Design review: a 69-residue minibinder against bacterial plastocyanin

The target is plastocyanin from Bacteria; the sequence shown may be one domain of it.

Target sequence: MKPDKKTGLALTLLAALAAPLPAPAAAPAQVTVSIAGFAYGPAGLTVRPGTEVTWINHDQVPHTVTSRTGKPLASPALDTDDRYSHTFTQAGDFEYYCTVHPFMSGVVHVRQ

Starting binder sequence: DSVEELERRLRREFVRMLEEMTEIYMRLKEEAGRISEEAAREVFEFYKELLNRLGREFKELLRRIREAA

Computed backbone of the complex, before any changes:
Amino acid sequence: MKPDKKTGLALTLLAALAAPLPAPAAAPAQVTVSIAGFAYGPAGLTVRPGTEVTWINHDQVPHTVTSRTGKPLASPALDTDDRYSHTFTQAGDFEYYCTVHPFMSGVVHVRQ
Amino acid sequence: DSVEELERRLRREFVRMLEEMTEIYMRLKEEAGRISEEAAREVFEFYKELLNRLGREFKELLRRIREAA
């Protein structure tokens, strides 16, 4: 009588090594600053490194977004509905103003 | 030589004019502020309305120049 060899092999379940799925990449942060009524709205803005900030002019005259220190913000004259964007990669405080209307001022605080 | 070049020149001159008007406005607001803060606010509101109207008229002028070219 030959022994039955079929009974020993039915339960080899491989535990799949569950590698965690990679976390989904965070979408790049984006923030809009409105230029209206001869002001930046908001005038004070806090963002994290990697944030893209977009200024949009809603006034009927041109405005600029210009760093007081010359860098990194150096927009051209932004006519009505024109946009200017900058991505902030380094932490710090970035003061800016309008060269046409120097009483207009703002700041971007970039914080970890 | 082109309409585009003329338009760029006109925009630069307009910006220069706005810069000069800002200097005048700052003096007027300061003078009004010696009367009261309300007077300074009235000068600022007048200035904003004047400049927005001027900006609309300037863009209309540029549009007419482009159509005439």

Every structure and every binding outcome below was computed from predicted complexes, not measured at the bench.

The first step made two mutations, R16E+L51Q. In the binder's first helix, R16 had no steady contact with the target. In the second helix, L51 packed against target F38. In this binder, R16E+L51Q boosted predicted binding, and the pair was carried forward into the parent sequence. E16 still touched nothing on the target, while Q51 kept the packing on F38 and added a hydrogen bond to target H101. That polar contact next to a hydrophobic one is a likely reason for the gain, though the two mutations were not separated.

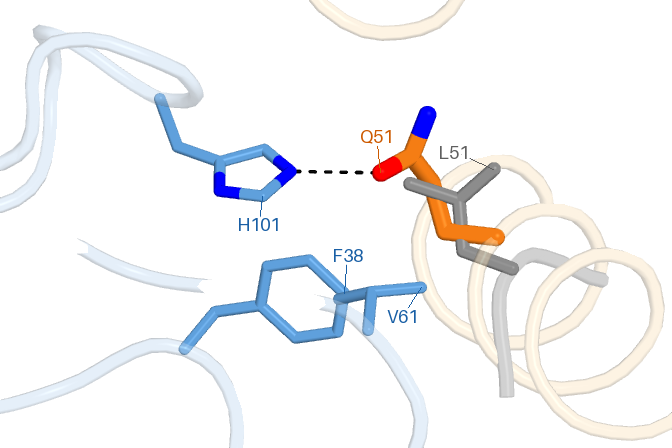
Close-up of L51Q near target F38, V61 and H101, with the old side chain in gray, the new one in orange and the target's residues in blue. Only one of the repeated predictions is pictured each time, with dashes for its possible hydrogen bonds; the text counts only contacts that most of the models share.

The next step was a single mutation, Q51I, at the residue that packed on target F38 and hydrogen-bonded to H101. Binding was evaluated for Q51I, which hurt it in the prediction, so the parent sequence stayed as it was. I51 packed on target F38 and V61, but the hydrogen bond to H101 was gone. Isoleucine's side chain is purely hydrocarbon and cannot replace that bond, which probably explains the loss.

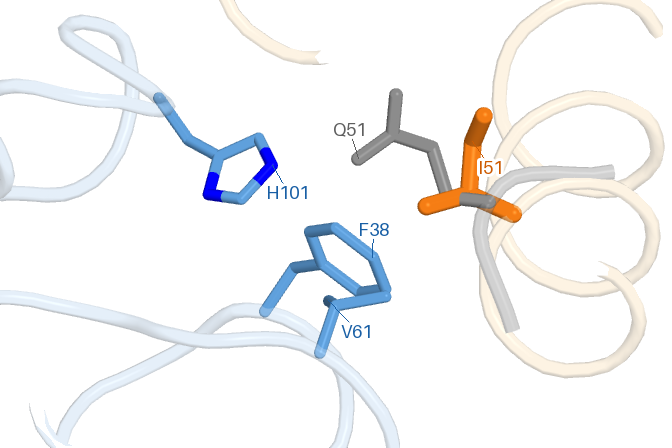
Close-up of Q51I near target F38, V61 and H101.

Three first-helix mutations came next, R11K+L18F+E19D. R11 formed a salt bridge with target D79, L18 packed on V61, P62 and V100, and E19 packed on V100. The triple variant behaved as a badly compromised binder in the model and was dropped. K11 lost its steady contact, F18 kept V61 and P62 but not V100, and D19 only grazed T99 and V100. Binder K59 picked up a salt bridge with D79, which did not make up the difference. Aspartate is shorter than glutamate, which may account for the thinner contact at position 19, but the cost cannot be divided among the three.

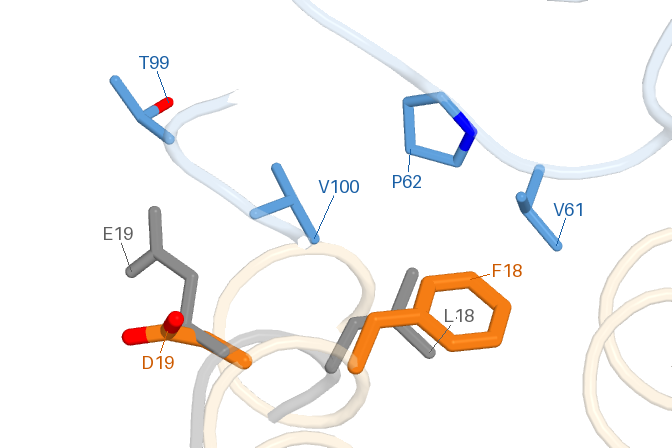
Close-up of L18F and E19D near target V61, P62, T99 and V100.

This step combined L18I+K48R+Q51N. L18 packed on target V61, P62 and V100, K48 lay against F38 from the second helix, and Q51 made its paired contacts with F38 and H101. Judged against the parent sequence, the variant's predicted hold on the target was much looser, and it was not kept. R48 packed on G37 and F38, and N51 still packed on F38 and hydrogen-bonded to H101. I18, however, touched V100 and H101 and no longer reached V61 or P62. Isoleucine is branched differently from leucine, so a poorer fit there is one possible cause.

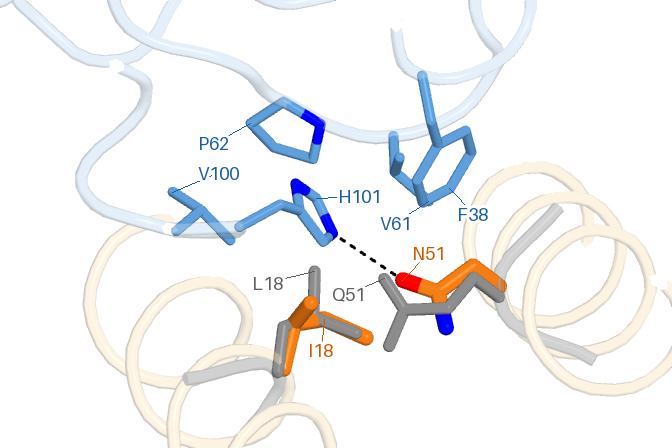
Close-up of Q51N and L18I near target F38, V61, P62, V100 and H101.

The mutations here were E19R+F44M+Q51F. E19 packed on target V100, F44 in the second helix packed on F103, and Q51 held F38 and H101. Per the model, binding moved downward relative to the parent sequence, which was retained. R19 gained hydrogen bonds to T99, both to its side chain and to its backbone, and still packed on V100. M44 lost steady contact altogether, and F51 packed on F38 and H101 without a hydrogen bond. Losing an aromatic contact with F103 may have contributed, but the step does not isolate it.

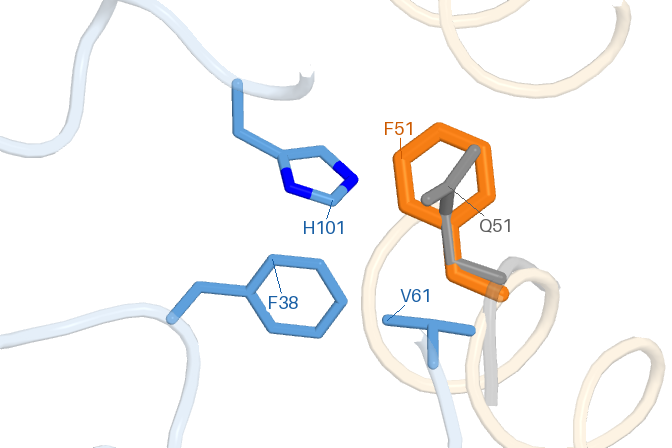
Close-up of Q51F near target F38, V61 and H101.

Two second-helix mutations followed, Q51M+K59R. Q51 was the residue on target F38 and H101, and K59 hydrogen-bonded to Q60 and T80. Together, these mutations within the binding region disfavored predicted binding to the target, and the parent sequence did not change. M51 kept F38 but lost the bond to H101. R59 kept its positive charge and its link to T80, but no longer bonded to Q60, and binder N52 stopped packing on Q60. Methionine is poorly suited to replacing glutamine's hydrogen bond, which may explain part of the drop.

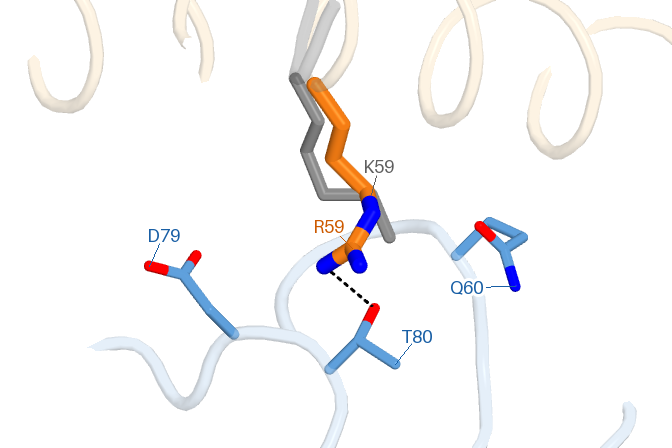
Close-up of K59R near target Q60, D79 and T80.

The pair F44L+K59F was tried next. F44 packed on target F103, and K59 hydrogen-bonded to Q60 and T80. In this binder, the pair reduced predicted binding and was set aside. L44 still packed on F103. F59 packed on P62 and D79 but made no hydrogen bonds, and contacts were also lost from L18 to V61 and from T22 to H101. A likely factor is that phenylalanine's side chain has neither the charge nor the hydrogen-bonding ability of lysine, though F44L may have contributed too.

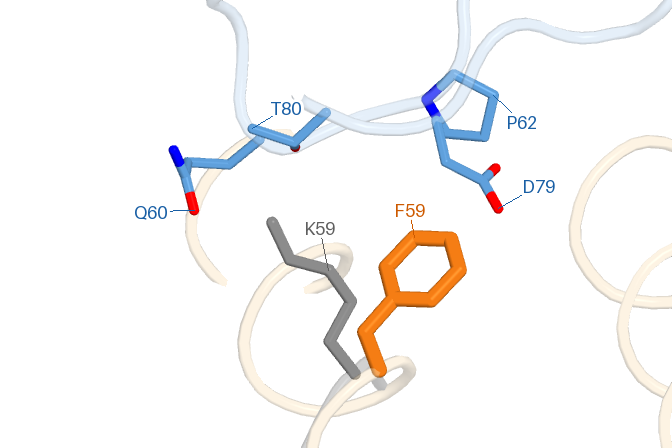
Close-up of K59F near target Q60, P62, D79 and T80.

A single mutation, E19M, then replaced the first-helix glutamate that packed on target V100. Binding was evaluated for E19M, which helped it in the prediction, and M19 joined the parent sequence. M19 packed on the same V100. The gain came even though binder T22 lost its hydrogen bond to the backbone of V100 and its contact with H101. An uncharged, flexible side chain probably suits hydrophobic V100 better than a charged one.

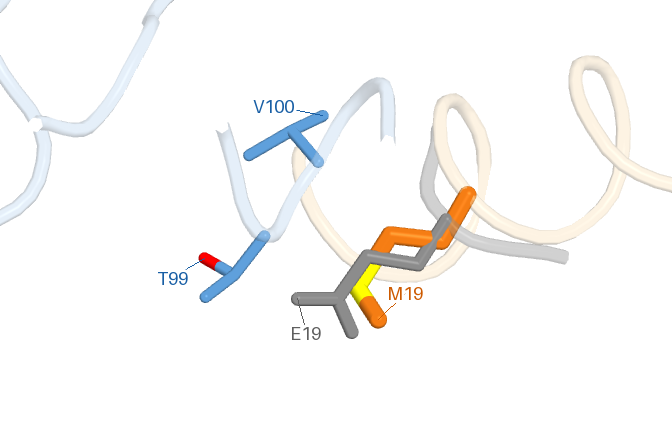
Close-up of E19M near target T99 and V100.

The neighboring mutations Q51E+N52T came next. Q51 packed on target F38 and hydrogen-bonded to H101, while N52 packed on Q60 and hydrogen-bonded to its backbone. The variant behaved as a binder equivalent to the parent sequence in the model, and the parent was kept. E51 preserved both the packing on F38 and the hydrogen bond to H101. T52 still packed on Q60 but lost the bond to its backbone. Glutamate can hydrogen-bond much as glutamine does, which fits the unchanged result.

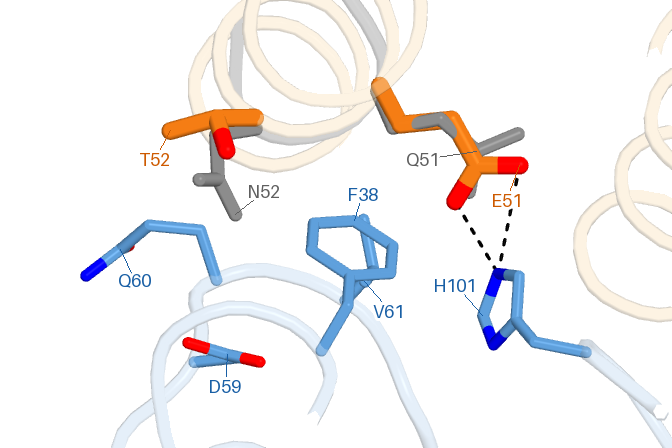
Close-up of Q51E and N52T near target F38, D59, Q60, V61 and H101.

The following step paired F44L+G55I. F44 packed on target F103, and G55, with no side chain to offer, lay only at the margin of Q60 and V61. Judged against the parent sequence, the variant's predicted hold was far looser, and it was rejected. L44 still touched F103, and I55 packed on Q60 and V61. At the same time, binder N52 lost both its packing on Q60 and its hydrogen bond to that residue's backbone. The bulk added at position 55 may have pushed this stretch of helix away from its earlier fit, although F44L came with it.

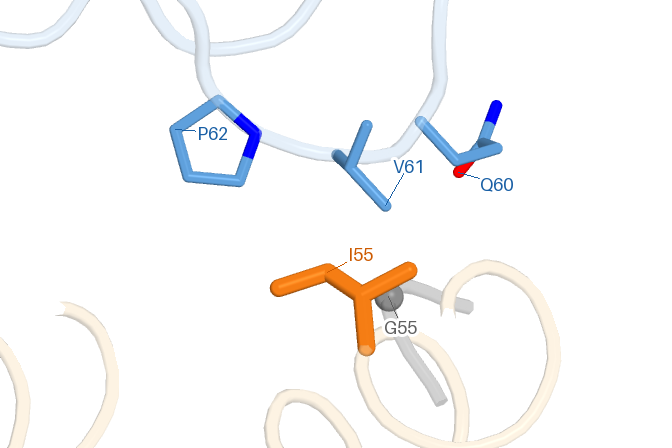
Close-up of G55I near target Q60, V61 and P62.

R11A+K59F removed two long, positively charged side chains. R11 formed a salt bridge with target D79, and K59 hydrogen-bonded to Q60 and T80. Per the model, binding moved sharply downward, and the parent sequence stood. Neither A11 nor F59 made steady contact with the target. New contacts from L18 to P62 and from R56 to Q60 did not compensate. Losing the charged and polar contacts at both places is the likely reason, with the share of each unknown.

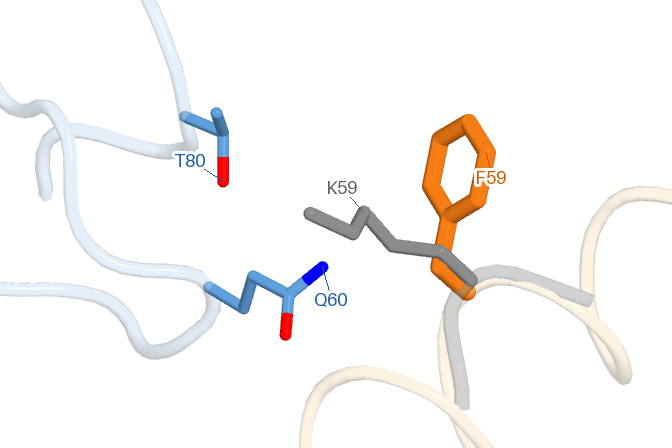
Close-up of K59F near target Q60 and T80.

The single mutation E23R reversed a charge in the first helix, at a residue with no steady target contact. It had a neutral influence on predicted binding, and the parent sequence was left unchanged. R23 made no steady contact either. A side chain that does not reach the target would be expected to matter little, even when its charge is reversed.

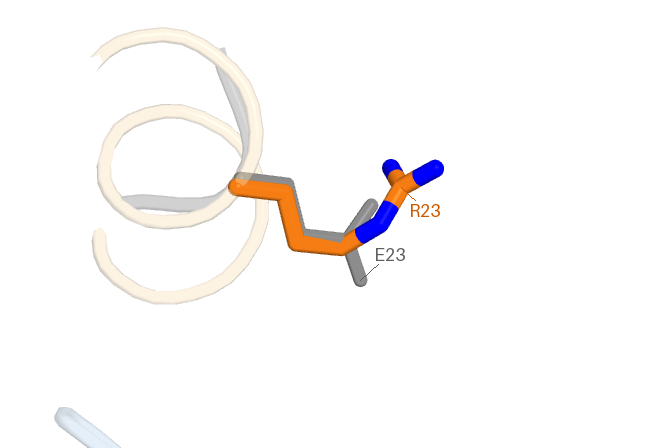
Close-up of E23R, with no target residue close enough to be drawn.

Three mutations were then made together, L18V+K48N+N52L. L18 packed on target V61 and V100, K48 packed on F38, and N52 packed on Q60 and hydrogen-bonded to its backbone. In this binder, the combination greatly reduced predicted binding and was discarded. The model did not settle on a reliable placement for the new complex, so there were no trustworthy new contacts to read. The contacts therefore cannot say which mutation did the harm.

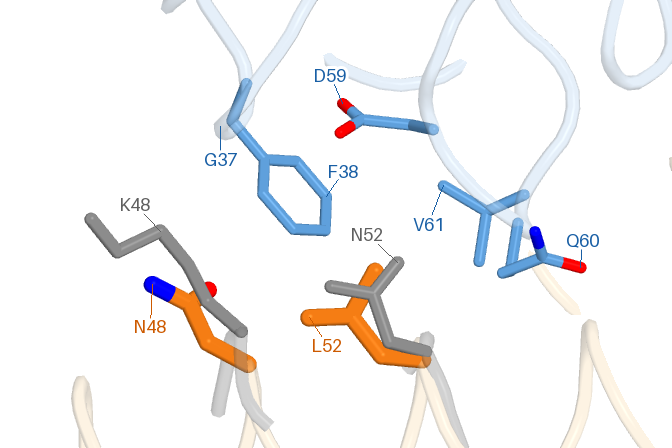
Close-up of N52L and K48N near target G37, F38, D59, Q60 and V61.

K48E+G55A changed two positions in the second helix. K48 packed on target F38, and G55 only skirted Q60 and V61. Binding was evaluated for the pair, which hurt it in the prediction, and the parent sequence was kept. E48 still packed on F38, and A55 packed on Q60 and V61. T22 regained a hydrogen bond to the backbone of V100, yet N52 again lost its contacts with Q60. Even alanine's small side chain may have been unwelcome at position 55, but the charge reversal at position 48 could equally have played a part.

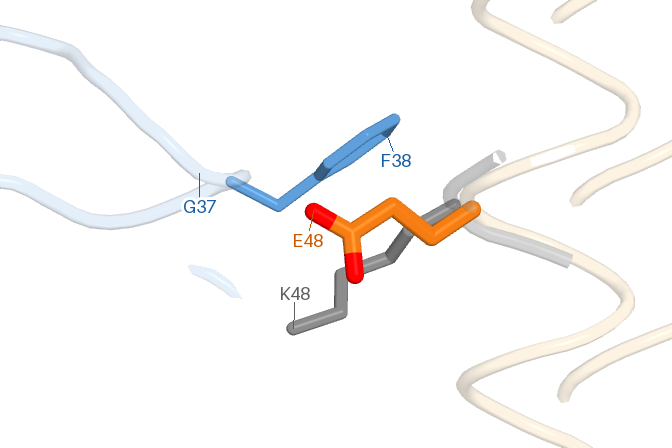
Close-up of K48E near target G37 and F38.

The first helix then received V15F+M19E+E20M. V15 packed on target P62, M19 packed on V100, and E20 had no steady contact. The variant behaved as a compromised binder in the model and was not adopted. F15 spread over P62, T64, A77 and V100, E19 packed on V100, and M20 reached nothing. More contact at position 15 did not bring a better prediction. Putting a charge back against hydrophobic V100 is a plausible cause, though F15 cannot be cleared.

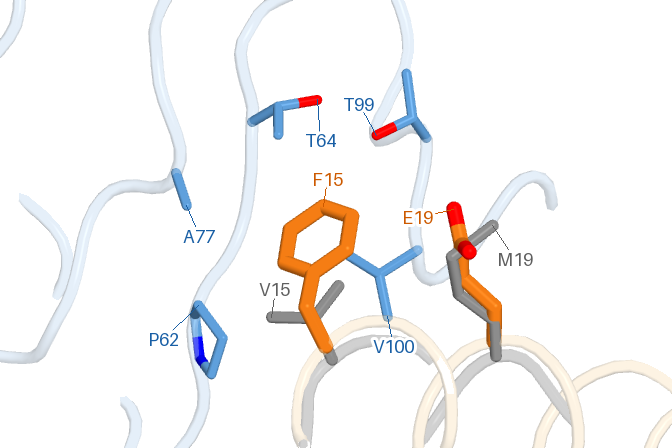
Close-up of V15F and M19E near target P62, T64, A77, T99 and V100.

N52H+K59Q was next. N52 packed on target Q60 and hydrogen-bonded to its backbone, and K59 hydrogen-bonded to Q60 and T80. Judged against the parent sequence, the variant's predicted hold on the target was looser, and it was left out. H52 packed broadly, on target F38, D59, Q60 and V61, while Q59 exchanged its earlier partners for a hydrogen bond to D79. Glutamine lacks lysine's positive charge, which may matter beside acidic D79, but the histidine could also be at fault.

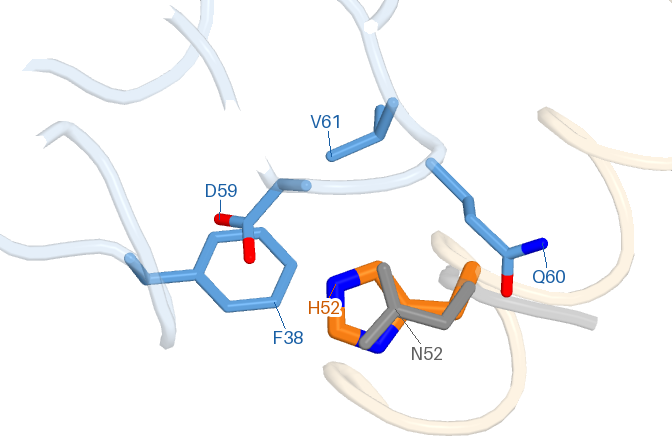
Close-up of N52H near target F38, D59, Q60 and V61.

This step joined V15I+N52T+R53E. V15 packed on target P62, N52 packed on Q60 and hydrogen-bonded to its backbone, and R53 had no steady contact. Per the model, binding moved upward relative to the parent sequence, and all three mutations were carried forward. I15 packed on P62, T52 packed on Q60 without the backbone hydrogen bond, and E53 still touched nothing. Isoleucine's slightly larger hydrophobic side chain may suit P62, but no single mutation can claim the gain.

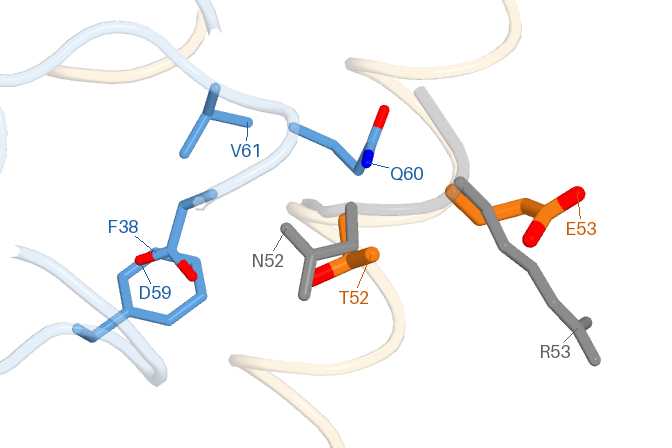
Close-up of N52T and R53E near target F38, D59, Q60 and V61.

The single mutation R11Y changed the first-helix arginine that formed a salt bridge with target D79 and a hydrogen bond to the backbone of A77. R11Y, within the binding region, had a neutral influence on predicted binding, and R11 was kept. Y11 packed on P62 and D79 and hydrogen-bonded to D79, while K59 gained a salt bridge with D79. Tyrosine combines an aromatic ring with a polar hydroxyl, so it could plausibly replace much of what the arginine had provided.

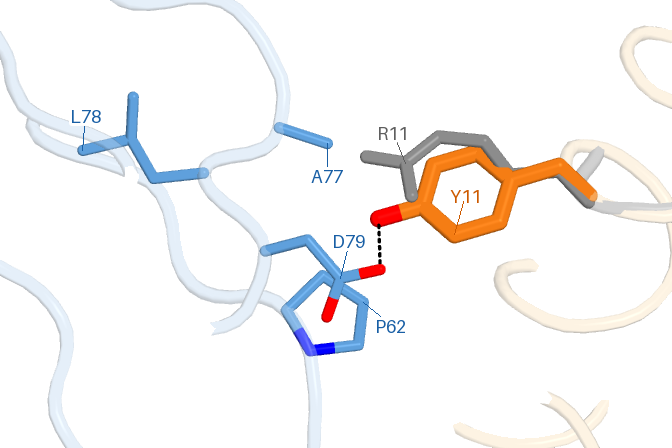
Close-up of R11Y near target P62, A77, L78 and D79.

The last step was R56N, in the second helix, where R56 made only slight contact with target Q60. In this binder, the mutation did not alter predicted binding, and the parent sequence remained in place. N56 packed on Q60 somewhat more closely. An edge contact exchanged for another polar one may simply have had little to add.

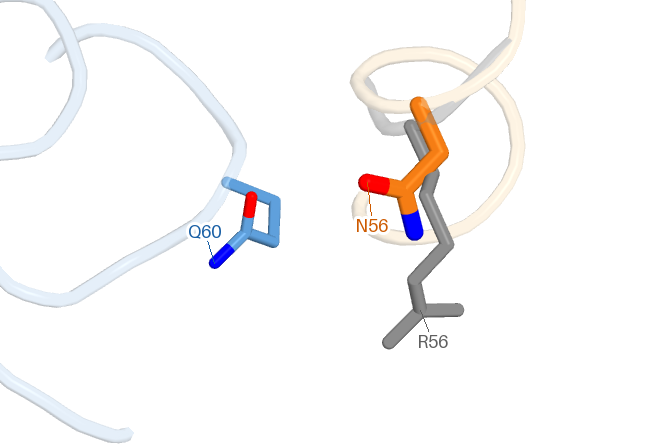
Close-up of R56N near target Q60.

The overall best was therefore the sequence that emerged from the V15I+N52T+R53E step. It carries V15I, R16E, E19M, L51Q, N52T and R53E relative to the start, and was predicted to bind far better than the starting binder.

Final binder sequence: DSVEELERRLRREFIEMLMEMTEIYMRLKEEAGRISEEAAREVFEFYKELQTELGREFKELLRRIREAA

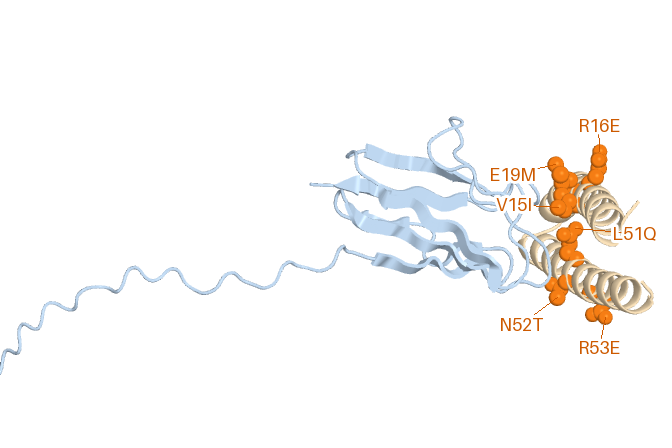
The whole final complex, with the target in pale blue, the binder in pale orange and the side chains that differ from the start as orange spheres.

The predictions favor a binder that sets two helices against the target's loops and matches hydrophobic patches with hydrophobic side chains while keeping a few polar contacts. The clearest lessons come from single mutations. At position 19, facing target V100, uncharged methionine was favored over glutamate. At position 51, glutamine was favored over isoleucine, probably because it packs on F38 and also hydrogen-bonds to H101; glutamate kept both contacts and was neutral alongside N52T. Position 11 should keep a partner for D79, and arginine and tyrosine were predicted to serve about equally well.

Other lessons are less certain because the mutations came in groups. L18, which packs on V61 and V100, was never improved upon: phenylalanine, isoleucine and valine all appeared in much weaker variants. F44 against F103 and K59 beside Q60 and T80 also survived every replacement tried, which favors an aromatic residue at the first and lysine at the second. K48 against F38 is best left alone for the same reason. A modest hydrophobic side chain at position 15, against P62, and a small polar one at position 52, against Q60, both belong to the best design.

What to avoid, on these predictions, is a charge against V100, a purely hydrophobic side chain in place of Q51, and, more tentatively, any side chain at G55, since both replacements there coincided with N52 losing Q60. Added contact was not a reliable guide by itself: F15 and H52 both touched more of the target in variants predicted to be weaker. Positions 23 and 56 tolerated the single mutations tried, so they offer freedom for other design needs but little expected gain in affinity.